The target was UPF0122 protein IAB14_05040, from Eubacteriales.

Target sequence: MEREKDIRIGILNDYYGSMLTDYQREMVRLYYDRDLSLAEIAEQYGVSRQAVREVLVRSRQKLLEWEDRLHLLAKLASVADKIEALIDRTDDPVLTTALQAILAEVKDI

Starting antibody Fv, numbered sequentially along its heavy (H:) and light (L:) chains: VH: EVQLQQSGPELEKPGASVKISCKASGYEFTGFAMNWVKQSNGKSLEWIGNILPFIAFRSYNQKFKGRATLTVDKSSSTAYMQLKSLTSEDSAVYYCARDLSKNSPFDYWGQGTTLTVSS VL: DIQMTQSPASLSASVGETVTITCRASKNVYNKVAWYQQKQGKSPQLLVYNAKTLDEGVPSRFSGSGSGTQFSLKINSLQPEDFGSYYCQHNSGSSSTFGGGTKLEIK

All structures here were computed rather than measured, and every effect on binding is a judgment drawn from how a structure prediction model rated the interface.

The first trial, H:N103R in CDR-H3, came out far behind the starting design in the prediction. H:Asn103 had only grazed the target's Asp33. An arginine might seem a natural partner for that acid, but the model could no longer place the antibody with confidence, so there were no reliable new contacts to explain the loss.

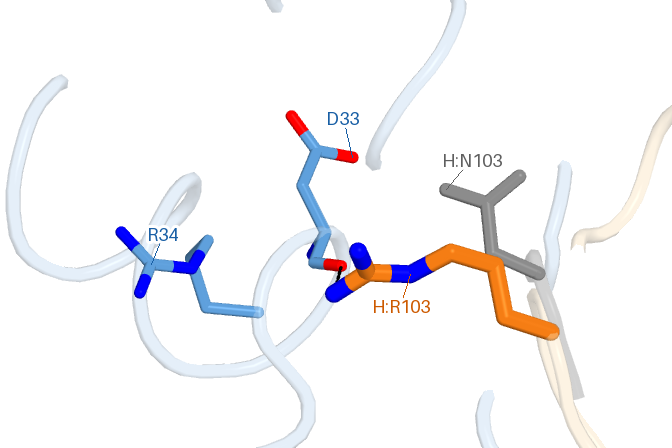
The H:N103R replacement beside target Asp33 and Arg34, with the old side chain in gray, the new one in orange and the target's residues in blue. In every panel, a dashed line is a polar contact in that particular model; some don't hold up in repeat predictions, and the text doesn't count them.

H:G31S, in CDR-H1, was predicted to stabilize the complex and became the incumbent, the design that later trials had to beat. The glycine had formed a hydrogen bond with the target's Ile7, backbone to backbone. Serine preserved that bond while also resting against the target's Asp6 and hydrogen bonding to it. A small hydroxyl side chain probably suited this spot because it could engage the neighboring acid without pushing the backbones apart.

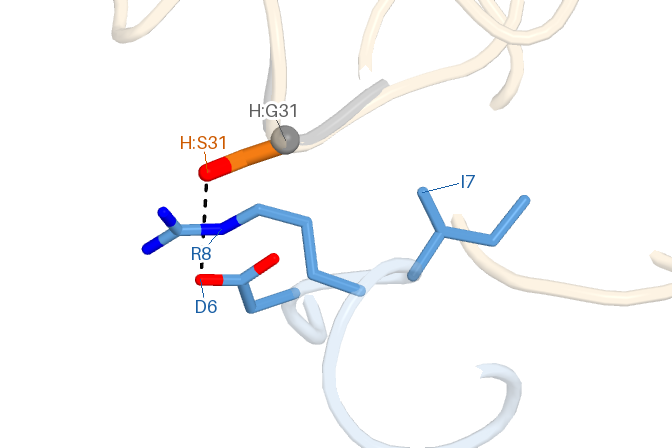
H:G31S with target Asp6, Ile7 and Arg8.

Next came H:K102Q in CDR-H3, which was inferior to the incumbent by the score. The lysine had lain against the target's Ile7 and Asp33 and formed salt bridges with Asp14 and Asp33. Glutamine, polar but neutral, merely brushed Ile7, Tyr32 and Asp33. In CDR-H2, H:Phe57 also lost target Ala80, and H:Arg58 lost target Glu84 and Lys107. The likely cause was the removal of a positive charge from an acidic patch.

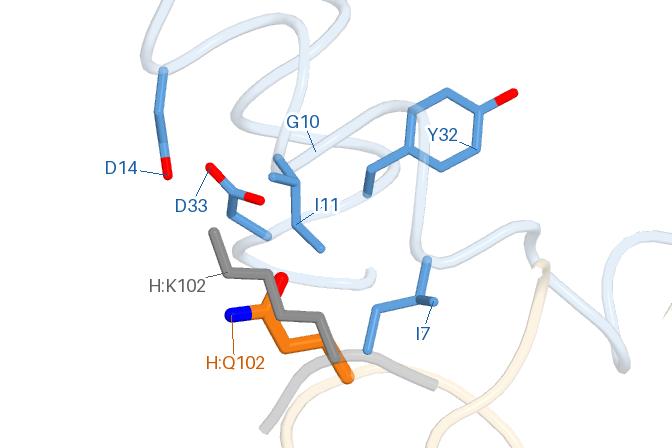
H:K102Q among target Ile7, Gly10, Ile11, Asp14, Tyr32 and Asp33.

One position earlier in the loop, H:S101W fell behind in the prediction. The serine had sat against the target's Lys5, whereas tryptophan lay against Ile11. H:Leu100 picked up target Lys5 and Ile7, but target Glu4 lost both its contact with H:Phe32 and its salt bridge with H:Arg98. The bulky ring seems to have found a hydrophobic partner at the price of disturbing the grip on the target's N-terminal segment.

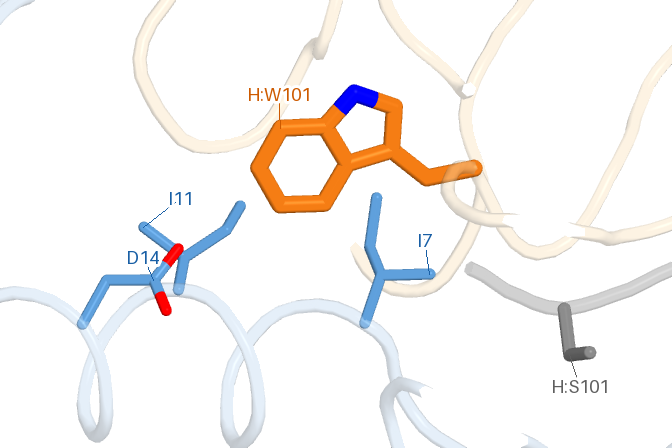
H:S101W near target Ile7, Ile11 and Asp14, with the old binder laid onto the new pose.

The replacement H:K102I was predicted to destabilize the complex. Isoleucine gave up the lysine's salt bridges and made only glancing contact with the target's Ile7, Tyr32, Asp33 and Asp35. H:Leu100 gained a backbone hydrogen bond to target Lys5, but H:Phe57, H:Arg58 and L:Asn50 all lost contacts. Neither a polar nor a hydrophobic neutral residue had matched lysine, which suggested that its charge and reach mattered here.

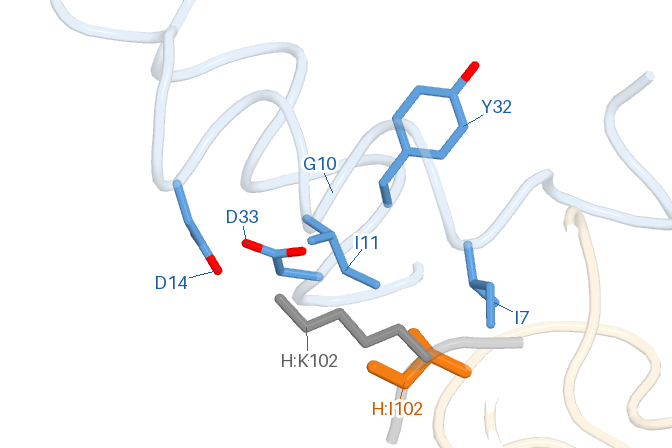
H:K102I among target Ile7, Gly10, Ile11, Asp14, Tyr32 and Asp33.

With H:S104I, also in CDR-H3, the design proved inferior by the score. Serine had been at the fringe of the target's Asp35, and isoleucine pressed against it. That closer contact may have been the problem, since a hydrocarbon side chain can shield a carboxylate from water while offering no hydrogen bond in return.

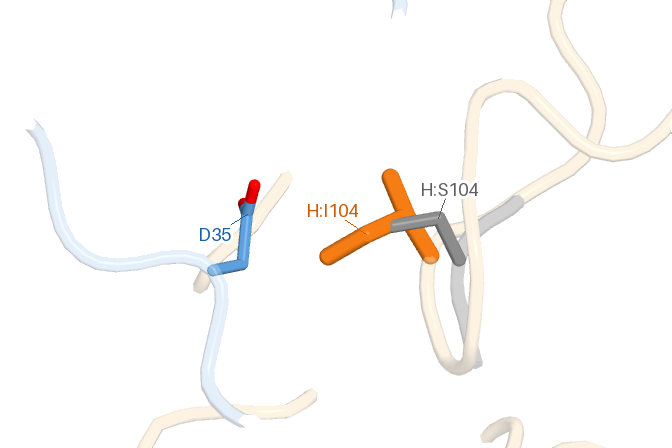
H:S104I next to target Asp35.

In CDR-H1, H:F32M came out behind in the prediction. Methionine leaned on the target's Glu4, just as phenylalanine had. The differences lay elsewhere: H:Ser31 lost its hydrogen bond to target Asp6, H:Ile55 lost target Ile11, and H:Phe57 lost target Ala80. The rigid aromatic ring may have supported the surrounding loops in a way that a flexible chain could not.

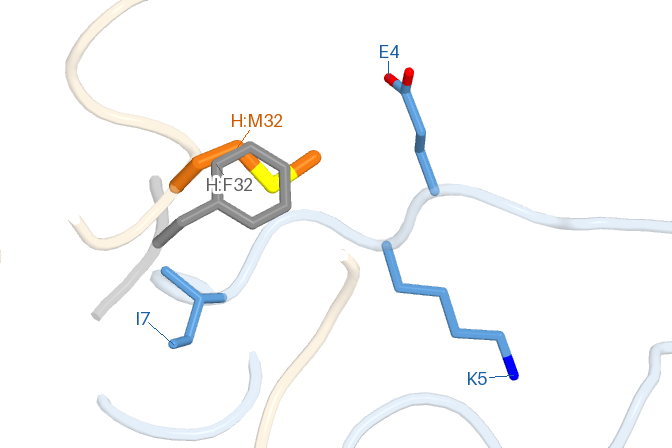
H:F32M with target Glu4, Lys5 and Ile7.

On the light chain, L:E56D in CDR-L2 left the score essentially level, and the incumbent stayed. Glutamate had rested against the target's Arg3, while aspartate, with the same charge but one carbon fewer, hardly reached it. That close contact apparently contributed little.

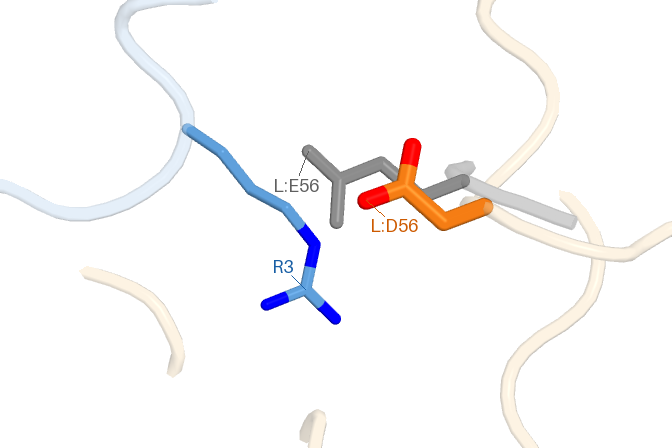
L:E56D beside target Arg3.

H:R98H, at the base of CDR-H3, was predicted to destabilize the complex severely. The arginine had formed a salt bridge with the target's Glu4, although it also sat near the like charge of Arg3. Histidine, shorter and mostly neutral, only skimmed Glu4. H:Phe32 gained contact with target Lys5, and H:Arg58 lost target Glu84. The salt bridge thus appeared to be worth much more than any relief from repulsion.

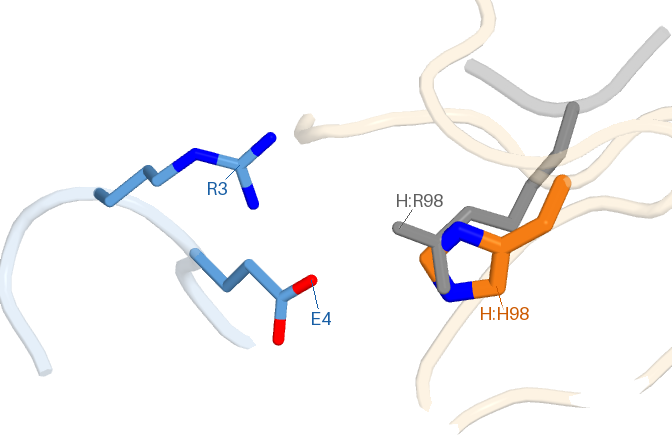
H:R98H with target Arg3 and Glu4.

The CDR-H2 replacement H:L52I came out ahead in the prediction and joined H:G31S in the incumbent. Leucine had only lightly touched the target's Ile7 and Ile11, whereas isoleucine settled against Ile7. Nearby, H:Ile55 gained target Tyr15 and H:Ala56 gained target Ala77. Branching closer to the backbone probably fitted this hydrophobic helical surface better. The gain came even though H:Lys102 lost its salt bridge to target Asp14 and L:Asn50 its hydrogen bond to target Asp35, so neither seemed indispensable.

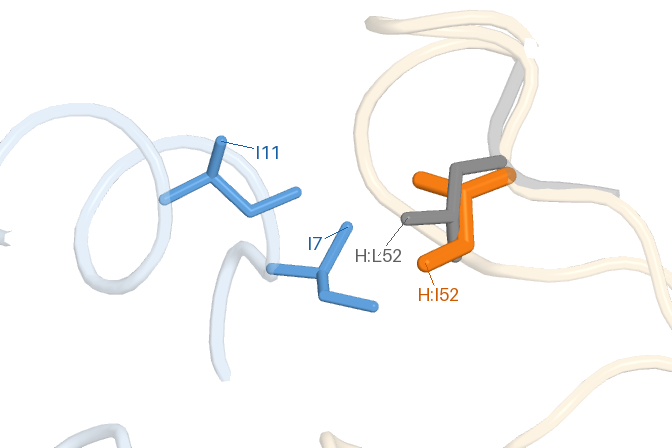
H:L52I with target Ile7 and Ile11.

H:D107G, near the end of CDR-H3, was far superior by the score and was carried forward as well. The aspartate had formed a salt bridge with the target's Arg3, but it also lay close to the negative charge of Glu4. Glycine removed both interactions, leaving only a faint touch on Arg3. H:Phe32 now reached target Lys5 and Asp6, H:Leu100 made a backbone hydrogen bond to Lys5, and H:Arg98 was no longer close to Arg3. Less repulsion, perhaps with more room or flexibility, seems to have let the target's N-terminal segment sit more snugly.

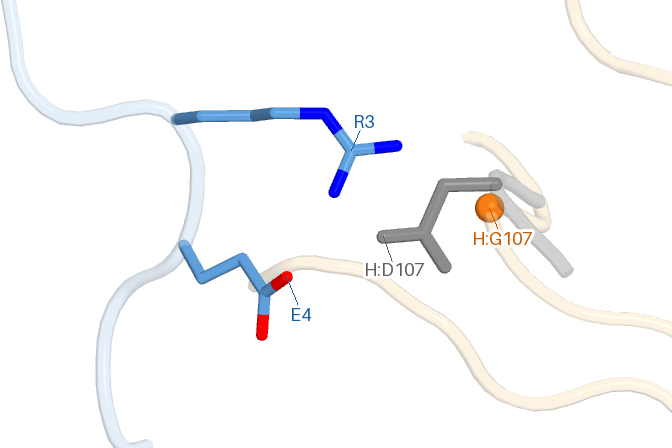
H:D107G with target Arg3 and Glu4.

Back in CDR-H2, H:R58Y finished behind this new incumbent in the prediction. By then the arginine was forming a salt bridge with the target's Asp81 and lying along Glu84. Tyrosine made only marginal contact with target Glu84 and Lys107. H:Ala56 also lost target Ala77, and the framework residue H:Thr69 lost a hydrogen bond to target Asp88. This acidic helix face probably favored a long, positive side chain over a neutral ring.

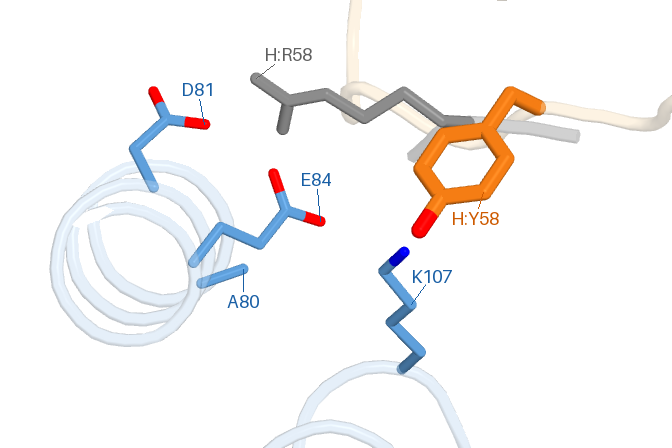
H:R58Y near target Ala80, Asp81, Glu84 and Lys107.

Its neighbor was changed in H:F57Q, which roughly tied with the incumbent by the score and was not kept. Phenylalanine had lain against the target's Ala80 and Lys107, and glutamine found no lasting partner. H:Ala56 lost target Ala77, while H:Arg58 traded its salt bridge to Asp81 and its packing along Glu84 for a salt bridge to Glu84. Either the ring contributed little, or that rearrangement made up for its loss.

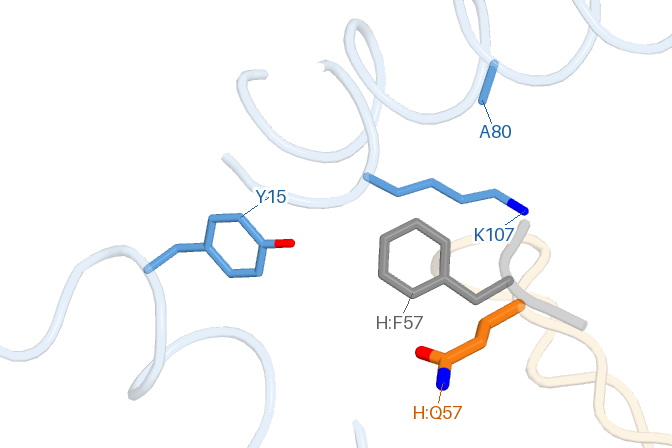
H:F57Q near target Tyr15, Ala80 and Lys107.

H:E28D, in CDR-H1, made no appreciable difference to the prediction and was set aside. Glutamate had scarcely met the target's Arg8, whereas aspartate formed a salt bridge with it. Ion pairs at the edge of an interface compete with water, which may be why this one brought no benefit.

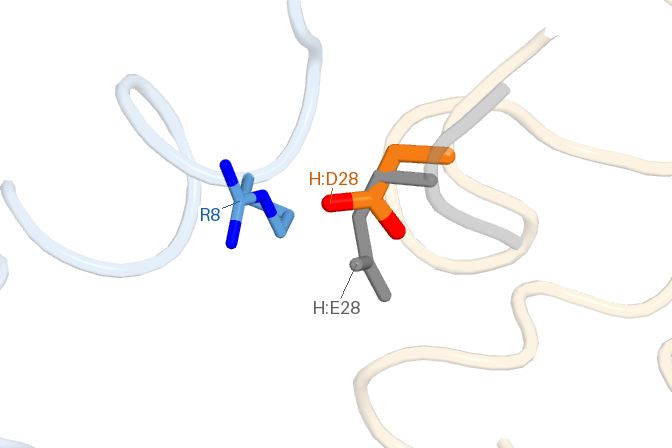
H:E28D beside target Arg8.

The CDR-H2 replacement H:I55V was predicted to leave the complex about as stable as before, so isoleucine remained. It had been resting on the target's Leu73, and valine reached both Leu73 and Ile11. This hydrophobic patch seemed to accept either branched side chain.

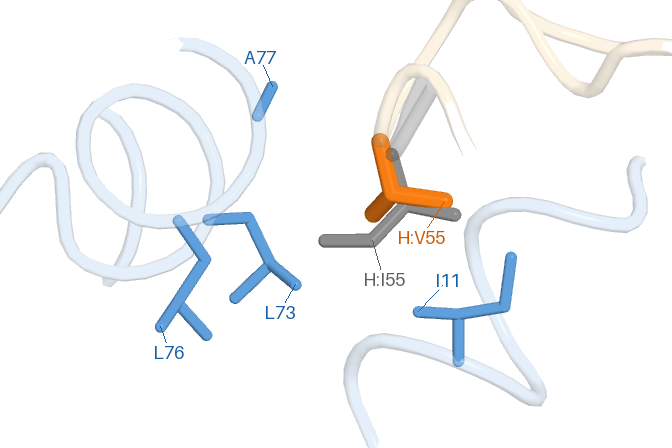
H:I55V with target Ile11, Leu73, Leu76 and Ala77.

In CDR-L2, L:N50L drew level with the incumbent in the prediction and did not displace it. Asparagine had been just within reach of the target's Asp35, while leucine lay against Met1. H:Ser101 gained a hydrogen bond to target Asp35 and H:Asn103 one to the backbone of Asp33, but L:Lys32 lost its salt bridge with Asp35. These gains and losses may have canceled out.

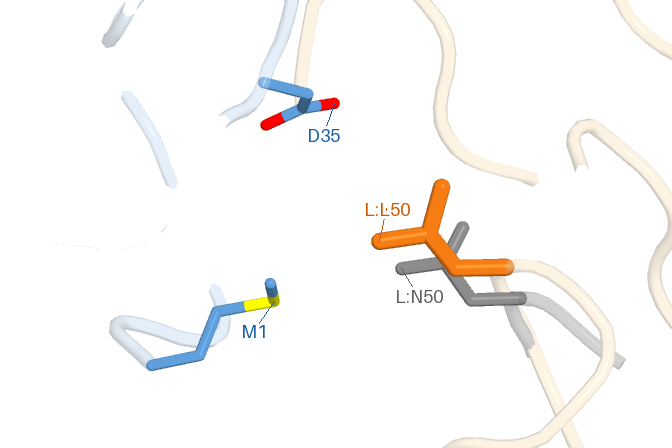
L:N50L with target Met1 and Asp35.

H:I52V scored on a par with the incumbent, which again stayed in place. Valine kept the contact that isoleucine had made with the target's Ile7. Since both branch at the beta carbon and the original leucine does not, shape near the backbone probably mattered more here than size.

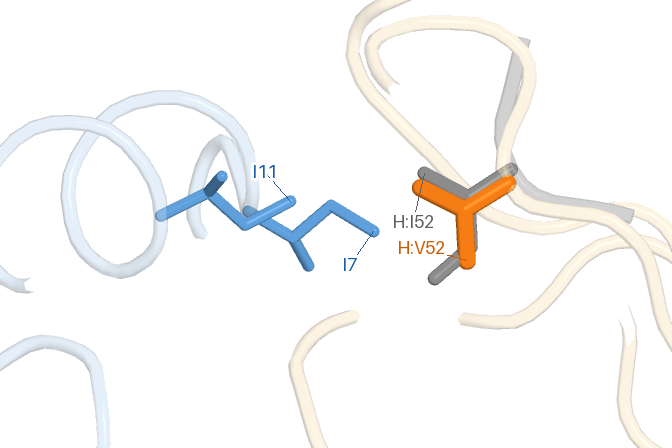
H:I52V with target Ile7 and Ile11.

The best design overall therefore carried H:G31S, H:L52I and H:D107G. It came out far ahead of the starting antibody in the prediction, and its interface was modelled with confidence.

Final sequence: VH: EVQLQQSGPELEKPGASVKISCKASGYEFTSFAMNWVKQSNGKSLEWIGNIIPFIAFRSYNQKFKGRATLTVDKSSSTAYMQLKSLTSEDSAVYYCARDLSKNSPFGYWGQGTTLTVSS VL: DIQMTQSPASLSASVGETVTITCRASKNVYNKVAWYQQKQGKSPQLLVYNAKTLDEGVPSRFSGSGSGTQFSLKINSLQPEDFGSYYCQHNSGSSSTFGGGTKLEIK

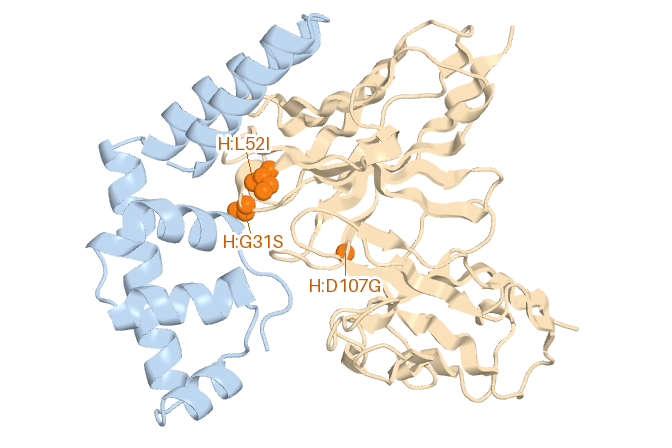
The whole final complex, with the target in pale blue, the binder in pale orange and the side chains that differ from the start as orange spheres.

Above all, the predictions favored a close fit to the target's N-terminal segment, from Arg3 to Arg8. That meant an arginine at H:98 to pair with Glu4, a small hydrogen-bonding serine at H:31 beside Asp6, and phenylalanine rather than methionine at H:32. At H:107, glycine was strongly preferred to an acid near Glu4, and Arg3 still had a salt bridge from L:Asp55.

On the target's hydrophobic surface, the predictions favored a beta-branched residue at H:52 against Ile7, and accepted isoleucine or valine at H:55 against Leu73. H:Phe54 covered target Arg8, Ile11, Leu12 and Leu73 in both the starting and final designs, though it was never varied. The acidic patches favored long, positive side chains, with lysine at H:102 for Asp33 and arginine at H:58 for Asp81 and Glu84. The replacements tried at H:28, H:57, L:50 and L:56 mattered little.

The changes to avoid, by these predictions, were removing the positive charge at H:58, H:98 or H:102, and putting bulky residues in place of the small polar ones at H:101, H:103 and H:104. An added contact or salt bridge was not enough in itself to improve predicted binding, and the largest gain came from giving up a salt bridge whose acid also sat beside a like charge.